The surface covered by this antibody Fv ran across helices, strands and loops, mixing aromatic side chains with charged ones. It belonged to a DUF2249 domain-containing protein from Clostridiales Family XVII, Incertae Sedis. Every structure and effect described here was predicted, and none was measured.

Target, possibly one domain of the protein: MVVLDLKGLPASERRPKIQEAIAGLEPGDTAMLVISHEDFWGAIPKTIEGFSGQVDFQLMTFEKNYSVVNILVQKR

Starting Fv: VH: QVQLQQPGSELVRPGASVKLSCKASGYTSTDLVFHWVKQRPGQGLEWIGNIGRDEGYTNYNEKFKRKATLTVDTSSNTAYMELSSLTSEDSAVYFCTVGTFEYWGQGTSVTVSS VL: DVVMTQTPLSLPVSLGDQASISCRSSQSLLSRNGINMLHWYLQKPGQSPKLLIYKASELASGVPDRFSGSGSGTDFTLKISRVEAEDLGVYFCSQIILYRITFGGGTKLEIK

Backbone model:
């Protein structure tokens, strides 16, 4: 499983890299995306529109005081 | 201490628009997402959508996609929700809350009356 | 959409009673790492919701230990061991299994 930490990137780079990471997966592969709270609520929904039916997502963390979100992505 | 300030009430005419505000103070994180929630009298809670403070990304409940428009002023930590083409079904209390749902505003009561 | 169903809709009690409120989801809220993405709120009349329990069973800051949450997957329960006057109001469950949120219809805890 590939782990991608995207939080350290400039804001302009994060959404394209999320899209790129998902597009680079082989069918059946998984990745863990480490992203910001704002990415989870904003960039992820936008990215899913581009991959409708091709990937499954699962939120792996939810902490009331966290600034980091882990998303498991599995390509179909 | 995170605090979310909302105006107490708004009285508006049918067919008009209203712009509701939610000002965050006491927040030390740069990763702030505002959510909006509707509650009609005697009814449950409906999530409307969210907006990120820094990137301005929006995500809407499909039911509200043509009703609500979310904006944010990063410099003042203030989120806005504009409700358009108001009808009596829009009369409700509208809450703002932040991404972890631990801190809630007190809500703005919107009354749509002829 | 994930549908959240609460029962009962109204729960009349006497002070000091135990109370039990049920929440059921239309799909599993259990993540692959064993976390249930279900939260409980109390809304007192004229007030905003207050977070009571997150991740099915973890008490929020300042919530008394007479509150407890249990369940996994699709069936969840909130219990109050001894109801006090300050506990009266409407209880909501909610889910966040991805970037979408839905709430249960609420359970009104009120005096007999």
């Amino acid at each position: 499983m590939v782990v991608l930490d995207l939080k350290g990137l400039p804001a302009s780079e994060r959404r394209p890299k999320i899209q790129e990471a998902i597009a680079g997966l082989e069918p059946g592969d998984t990745a863990m995306l480490v992203i910001s709270h704002e990415d989870f609520w904003g960039a992820i929904p936008k990215t899913i529109e581009g991959f409708s039916g091709q990937v499954d997502f699962q939120l792996m963390t939810f902490e009331k005081n966290y600034s980091v979100v882990n998303i498991l992505v599995q390509k179909r | 201490q995170v605090q979310l300030q909302q105006p107490g009430s708004e009285l508006v005419r049918p067919g008009a628009s209203v712009k509701l505000s939610c000002k965050a103070s006491g927040y030390t994180s740069t990763d702030l997402v505002f959510h909006w929630v509707k509650q009609r009298p005697g009814q449950g809670l409906e999530w409307i959508g969210n907006i990120g403070r820094d990137e301005g990304y929006t995500n809407y409940n499909e039911k509200f996609k043509r009703k609500a428009t979310l904006t944010v002023d990063t410099s003042s930590n203030t989120a806005y929700m504009e409700l358009s083409s108001l009808t009596s079904e829009d009369s409700a209390v509208y809450f703002c809350t932040v991404g972890t749902f631990e801190y809630w505003g007190q809500g703005t009561s919107v009354t749509v009356s002829s | 959409d994930v549908v959240m169903t609460q029962t009962p809709l109204s729960l009349p009690v006497s002070l000091g009673d135990q109370a039990s409120i049920s929440c059921r989801s239309s799909q599993s809220l259990l993540s692959r790492n064993g976390i249930n993405m279900l939260h409980w709120y109390l809304q007192k009349p004229g007030q905003s919701p207050k977070l009571l329990i997150y991740k099915a069973s973890e008490l929020a800051s300042g919530v008394p230990d007479r509150f407890s949450g249990s369940g996994s997957g699709t069936d969840f329960t909130l219990k109050i061991s001894r109801v006090e006057a300050e506990d009266l109001g409407v209880y909501f469950c909610s889910q966040i299994i991805l970037y979408r949120i839905t709430f249960g219809g609420g359970t009104k805890l009120e005096i007999k």

Numbering runs sequentially along each chain. Binder residues carry VH or VL, and unlabelled ones belong to the target. Each candidate was built on and compared with the baseline, the best design so far.

The first candidate, VH N50->L + VH D54->S + VL L98->N, was predicted to destabilize the complex. In CDR-H2, VH S54 replaced an acid near E38 with a hydrogen bond donor, a sensible match. But VH L50 could not keep asparagine's bond to the W41 backbone, and VL N98 lost leucine's contact with F57. These losses may have outweighed the gain.

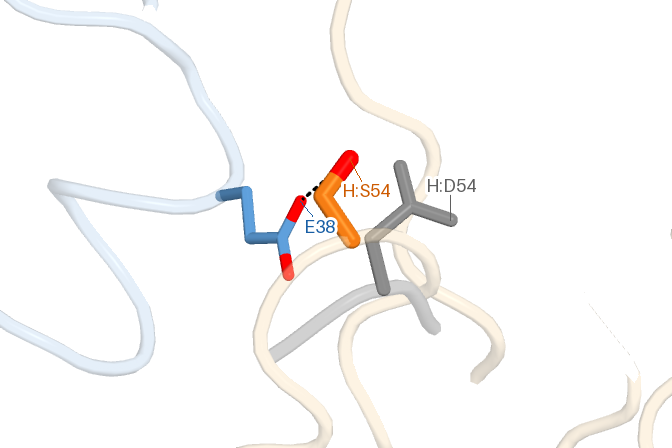
VH D54->S beside E38, with the old side chain gray, the new one orange and target residues blue. Only one of the repeated predictions is pictured each time, with dashes for its possible hydrogen bonds; the text goes by what most predictions agree on, which may be fewer bonds.

With VH R53->N + VH E102->Q + VL R100->F, the modelled interaction became much weaker. The original residues had grazed E38, rested against K64 and brushed W41, respectively. No reliable pose emerged, leaving the cause unclear.

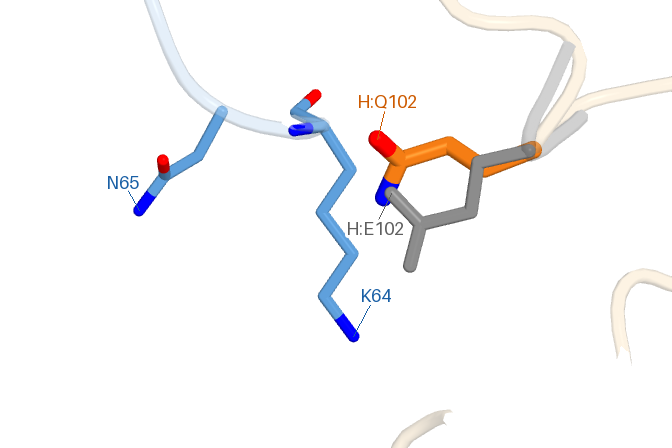
VH E102->Q near K64 and N65, overlaid on the baseline pose.

VH Y57->W + VH T100->S + VH E102->S weakened the modelled interaction. The tryptophan kept tyrosine's contact with G42 but missed R15 and A43. In CDR-H3, VH S100 lost the hydrogen bond to the K64 backbone and VH S102 hardly reached K64, suggesting that serines covered this loop poorly.

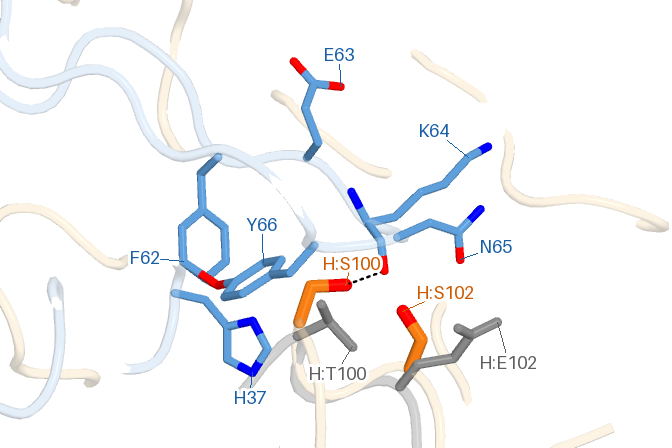
VH T100->S + VH E102->S near F62, E63 and K64.

Predicted stability also fell with VH R53->K + VH D54->R + VL K55->R. VH R54 gained a salt bridge to D39 and a hydrogen bond to S36, but approached the positive R14, possibly trading one repulsion for another. VH K53 bonded to E38 through its backbone, and VL R55 preserved the salt bridge to E63.

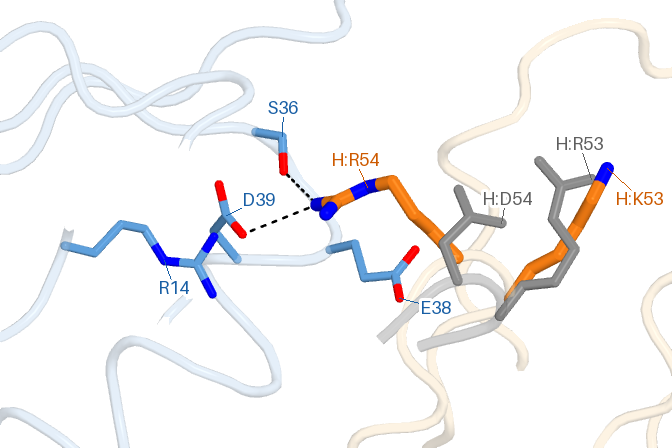
VH R53->K + VH D54->R among R14, S36, E38 and D39.

VH F101->G + VL S31->E + VL S61->T was predicted to destabilize the complex greatly. Glycine removed a CDR-H3 ring that had packed against W41, a plausible cost, and VL T61 lost serine's hydrogen bond to K64. VL E31 shifted from Q58 to L59, bonding to its backbone.

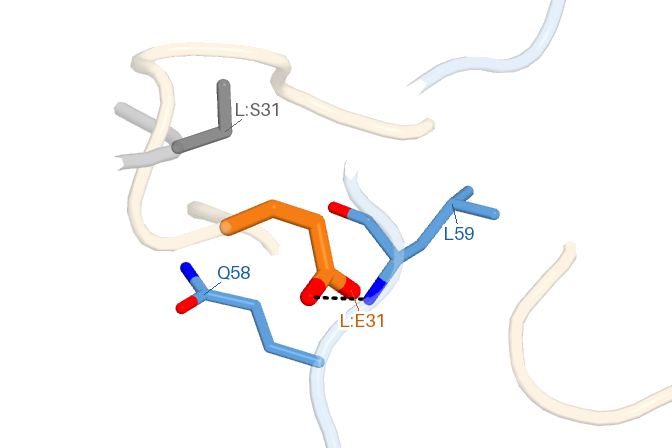
VL S31->E alongside Q58 and L59.

The modelled interaction was weaker for VH D31->L + VH V33->S + VL S31->N. In CDR-H1, the aspartate had hydrogen-bonded to the backbone of H37 and E38, which a leucine side chain cannot do. VH S33 kept W41 but lost valine's packing against H37 and E38. New bonds from VL N31 to the L59 and M60 backbone apparently did not compensate.

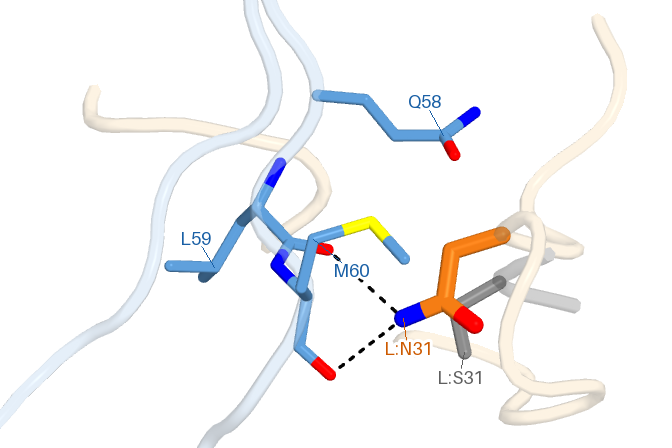
VL S31->N beside Q58, L59 and M60.

VH T100->R + VL M37->N + VL Y99->L was predicted to stabilize the complex. Where threonine had reached only K64, the long arginine lay along F62, E63 and K64 and bonded to the F62 backbone. VL N37 gave up methionine's packing on L59 through T61 and also bonded to that backbone. In CDR-L3, VL L99 kept F40, W41 and P45 while exchanging I48 for F57, suiting this nonpolar patch. The mutations could not be credited separately, and all entered the baseline.

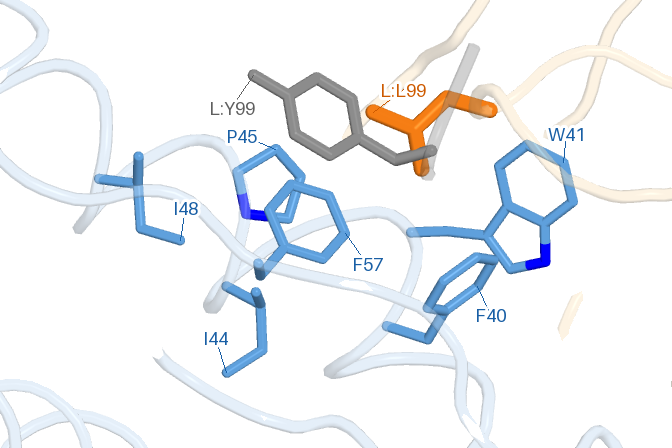
VL Y99->L among F40, W41, P45, I48 and F57.

Against this new baseline, VH Y57->M + VH R100->L + VL L99->I weakened the modelled interaction. VH M57 lost tyrosine's contact with K46, and VH L100 retained only packing on F62. VL I99 missed F40 and F57, suggesting that shape mattered there as well as hydrophobicity.

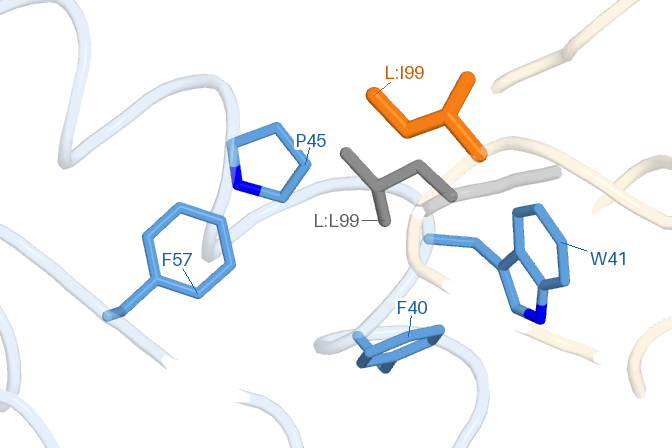
VL L99->I facing F40, W41, P45 and F57.

A large predicted destabilization followed VH D31->Y + VH G52->K + VL H39->Y, and no dependable pose was found. The mutations removed the aspartate's backbone bonds and added bulk where glycine had skimmed E38 and histidine had skimmed F62. Crowding was possible but unconfirmed.

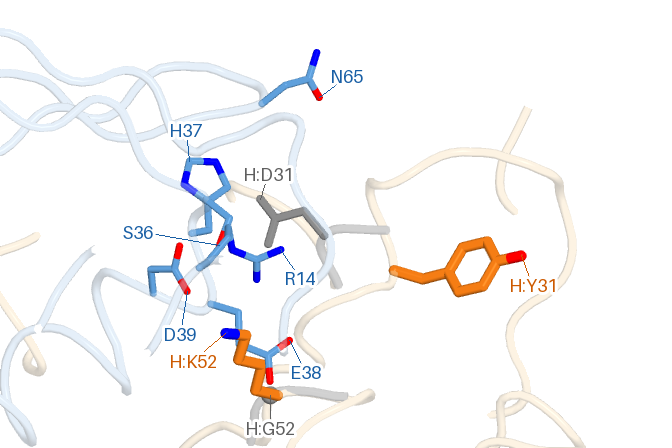
VH D31->Y + VH G52->K near S36, H37 and E38, overlaid on the baseline pose.

VH F34->I + VH G52->L + VH G99->D made the modelled interaction far weaker. VH L52 now packed against E38 and W41, and VH D99 against H37, while VH position 34 stayed out of contact. VH D31, however, lost its bonds to the H37 and E38 backbone. Filling the space beside the glycines may have displaced it.

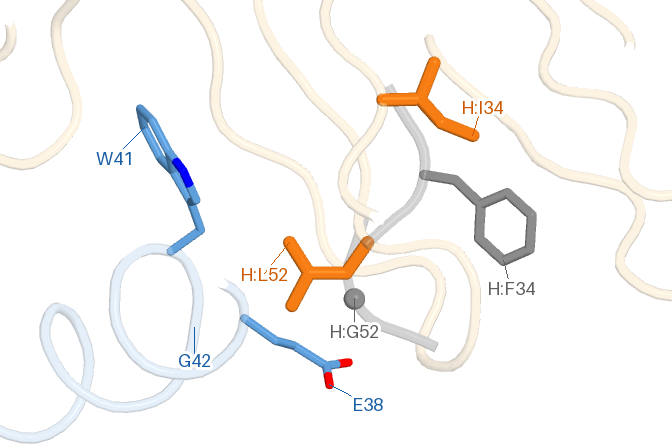
VH G52->L + VH F34->I with E38, W41 and G42.

For VH E55->Q + VL I35->K + VL K55->R, predicted stability dropped sharply. Neutral VH Q55 gained a hydrogen bond to D39 but gave up the salt bridge that glutamate made with R15 in this baseline. VL K35 lost isoleucine's packing on T61, and VL R55 still paired with E63. The lost charge pair and packing may both have contributed.

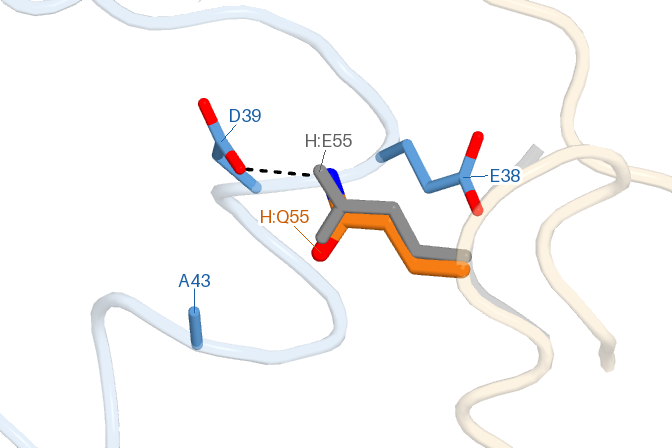
VH E55->Q near E38, D39 and A43, with the old binder overlaid on the new pose.

VL S31->K + VL N37->D + VL L99->A was predicted to destabilize the complex severely. VL K31 extended serine's M60 contact to Q58 and L59, but VL D37 lost the bond to the F62 backbone, perhaps because aspartate lacks asparagine's donor group. The short VL A99 no longer reached F57.

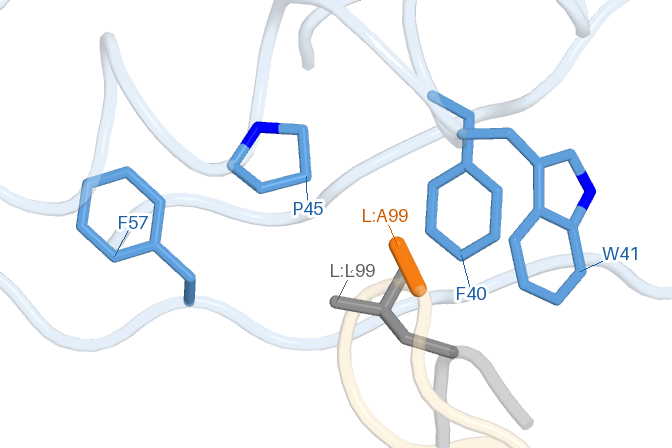
VL L99->A opposite F40, W41, P45 and F57.

The modelled interaction weakened greatly with VH D31->Y + VH E102->S + VL S31->D. The replaced residues had engaged the H37 and E38 backbone, K64 and M60, respectively. Without a trustworthy pose, none could be singled out.

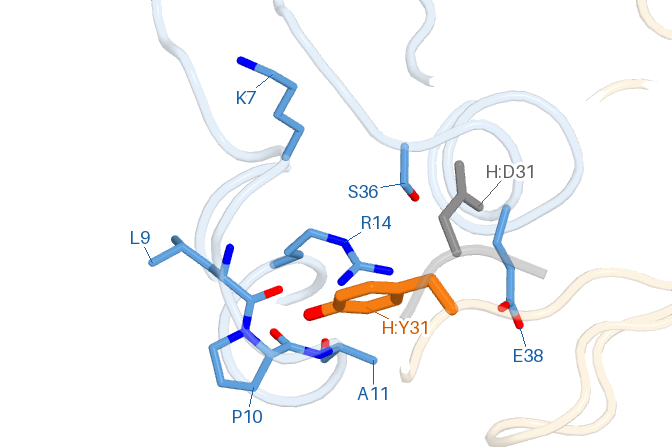
VH D31->Y near R14, S36 and E38, overlaid on the baseline pose.

VH N50->T + VH R100->Q + VL K55->R lowered predicted stability. VH T50 still packed on W41. VH Q100 touched H37 and F62 but lost arginine's backbone bond and its reach to E63 and K64. VL R55 traded the E63 salt bridge for hydrogen bonds to T61 and the F62 backbone, so a looser grip on the loop was a plausible cause.

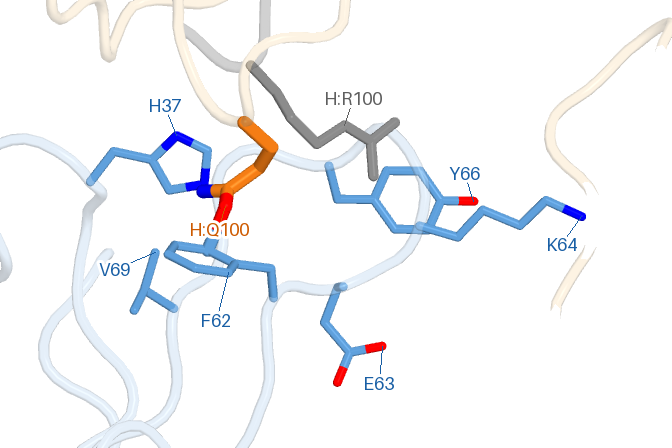
VH R100->Q near H37, F62, E63 and K64.

VH N50->K + VH G52->H + VH Y57->S left the modelled interaction much weaker, with no credible pose. It placed a charge beside W41, added bulk near E38 and removed the ring lying over G42 and K46. Any of these could have upset the fit of CDR-H2.

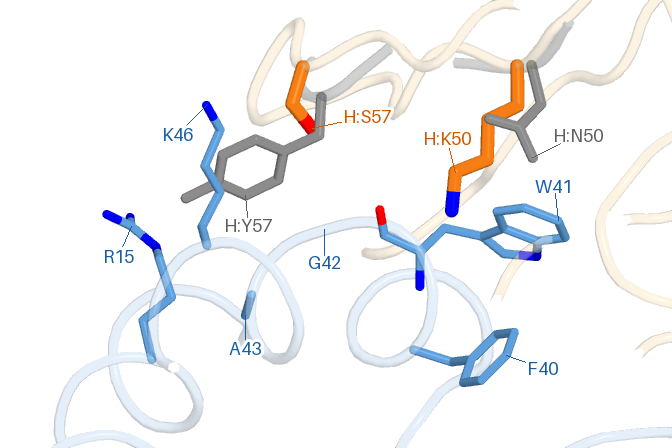
VH Y57->S + VH N50->K around W41, G42 and K46, overlaid on the baseline pose.

With VL N33->L + VL L98->K + VL R100->K, the modelled interaction grew stronger. In CDR-L1, asparagine had touched only M60, whereas leucine packed against both M32 and M60, a natural match for nonpolar methionines. VL positions 98 and 100 made little or no contact before or after, and VH Y57 gained a hydrogen bond to R15. The leucine offered the clearest explanation, though it was never tested alone. This candidate became the baseline.

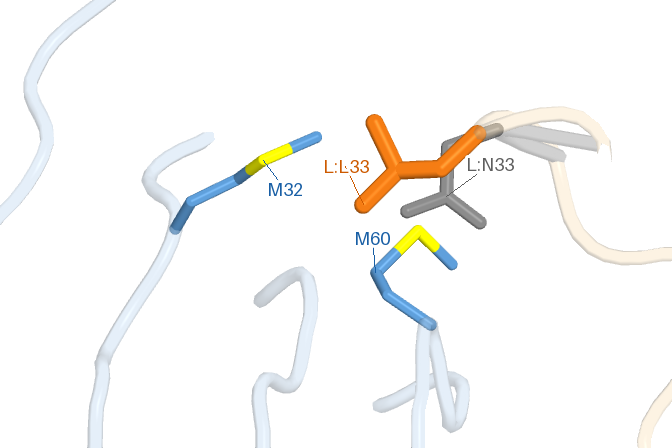
VL N33->L beside M32 and M60.

VH L32->F + VL S31->L + VL K55->I was predicted to destabilize that complex. VL L31 packed on L59 but lost serine's bond to the M60 backbone, and VL I55 forfeited the E63 salt bridge. VH F32 only grazed E38, as leucine had, while neighbouring VH D31 lost its backbone bonds. The missing polar contacts probably contributed.

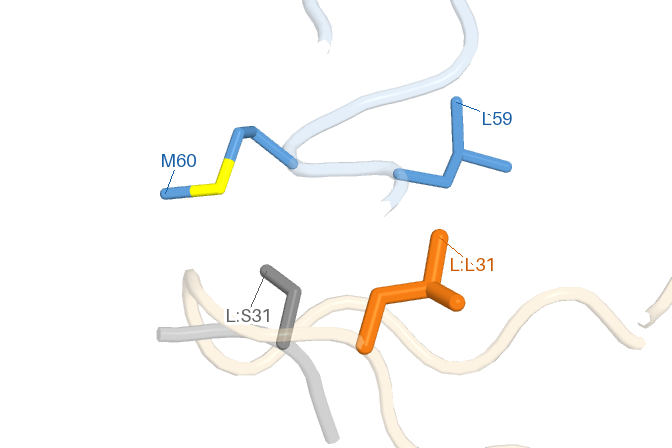
VL S31->L next to L59 and M60.

The best design overall carried VH T100->R + VL N33->L + VL M37->N + VL L98->K + VL Y99->L + VL R100->K. It was predicted to form a more stable complex than the starting Fv, with moderate confidence in its interface.

Final Fv: VH: QVQLQQPGSELVRPGASVKLSCKASGYTSTDLVFHWVKQRPGQGLEWIGNIGRDEGYTNYNEKFKRKATLTVDTSSNTAYMELSSLTSEDSAVYFCTVGRFEYWGQGTSVTVSS VL: DVVMTQTPLSLPVSLGDQASISCRSSQSLLSRLGINNLHWYLQKPGQSPKLLIYKASELASGVPDRFSGSGSGTDFTLKISRVEAEDLGVYFCSQIIKLKITFGGGTKLEIK

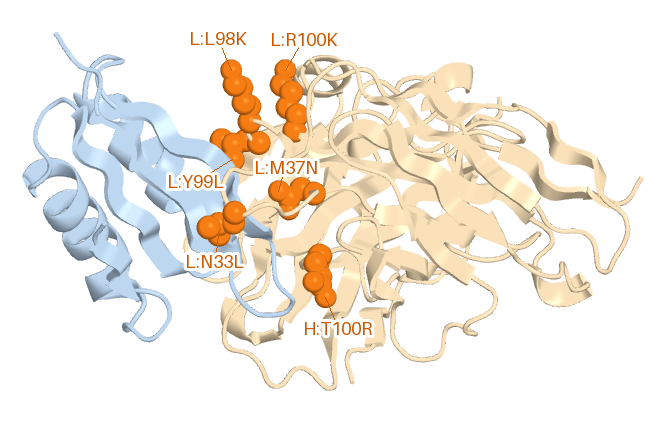
The final complex, with the target pale blue, the binder pale orange and side chains that differ from the start as orange spheres.

The predictions favored a largely nonpolar cradle for W41, built from VH V33, VH H35, VH W47, VL I96 and VL I101, with leucine at VL 99 extending it to F40, P45 and F57. Along the strands, they favored leucine at VL 33 against M32 and M60, isoleucine at VL 35 against T61, and small, polar VL S31 and VL N37. The F62 to K64 stretch suited long, positive side chains, with VH R100 lying along it and VL K55 pairing with E63. On the helical side, they favored VH D31 bonding to the H37 and E38 backbone, VH E55 beside E38, and VH Y57 spanning R15, G42 and K46.

Because mutations came in groups, the warnings were tentative. The predictions argued against bulk at VH G52, nonpolar or aromatic replacements for VH D31, stripping the ring from VH F101 and shortening VH R100. They also discouraged adding new contacts at the expense of existing packing and backbone hydrogen bonds.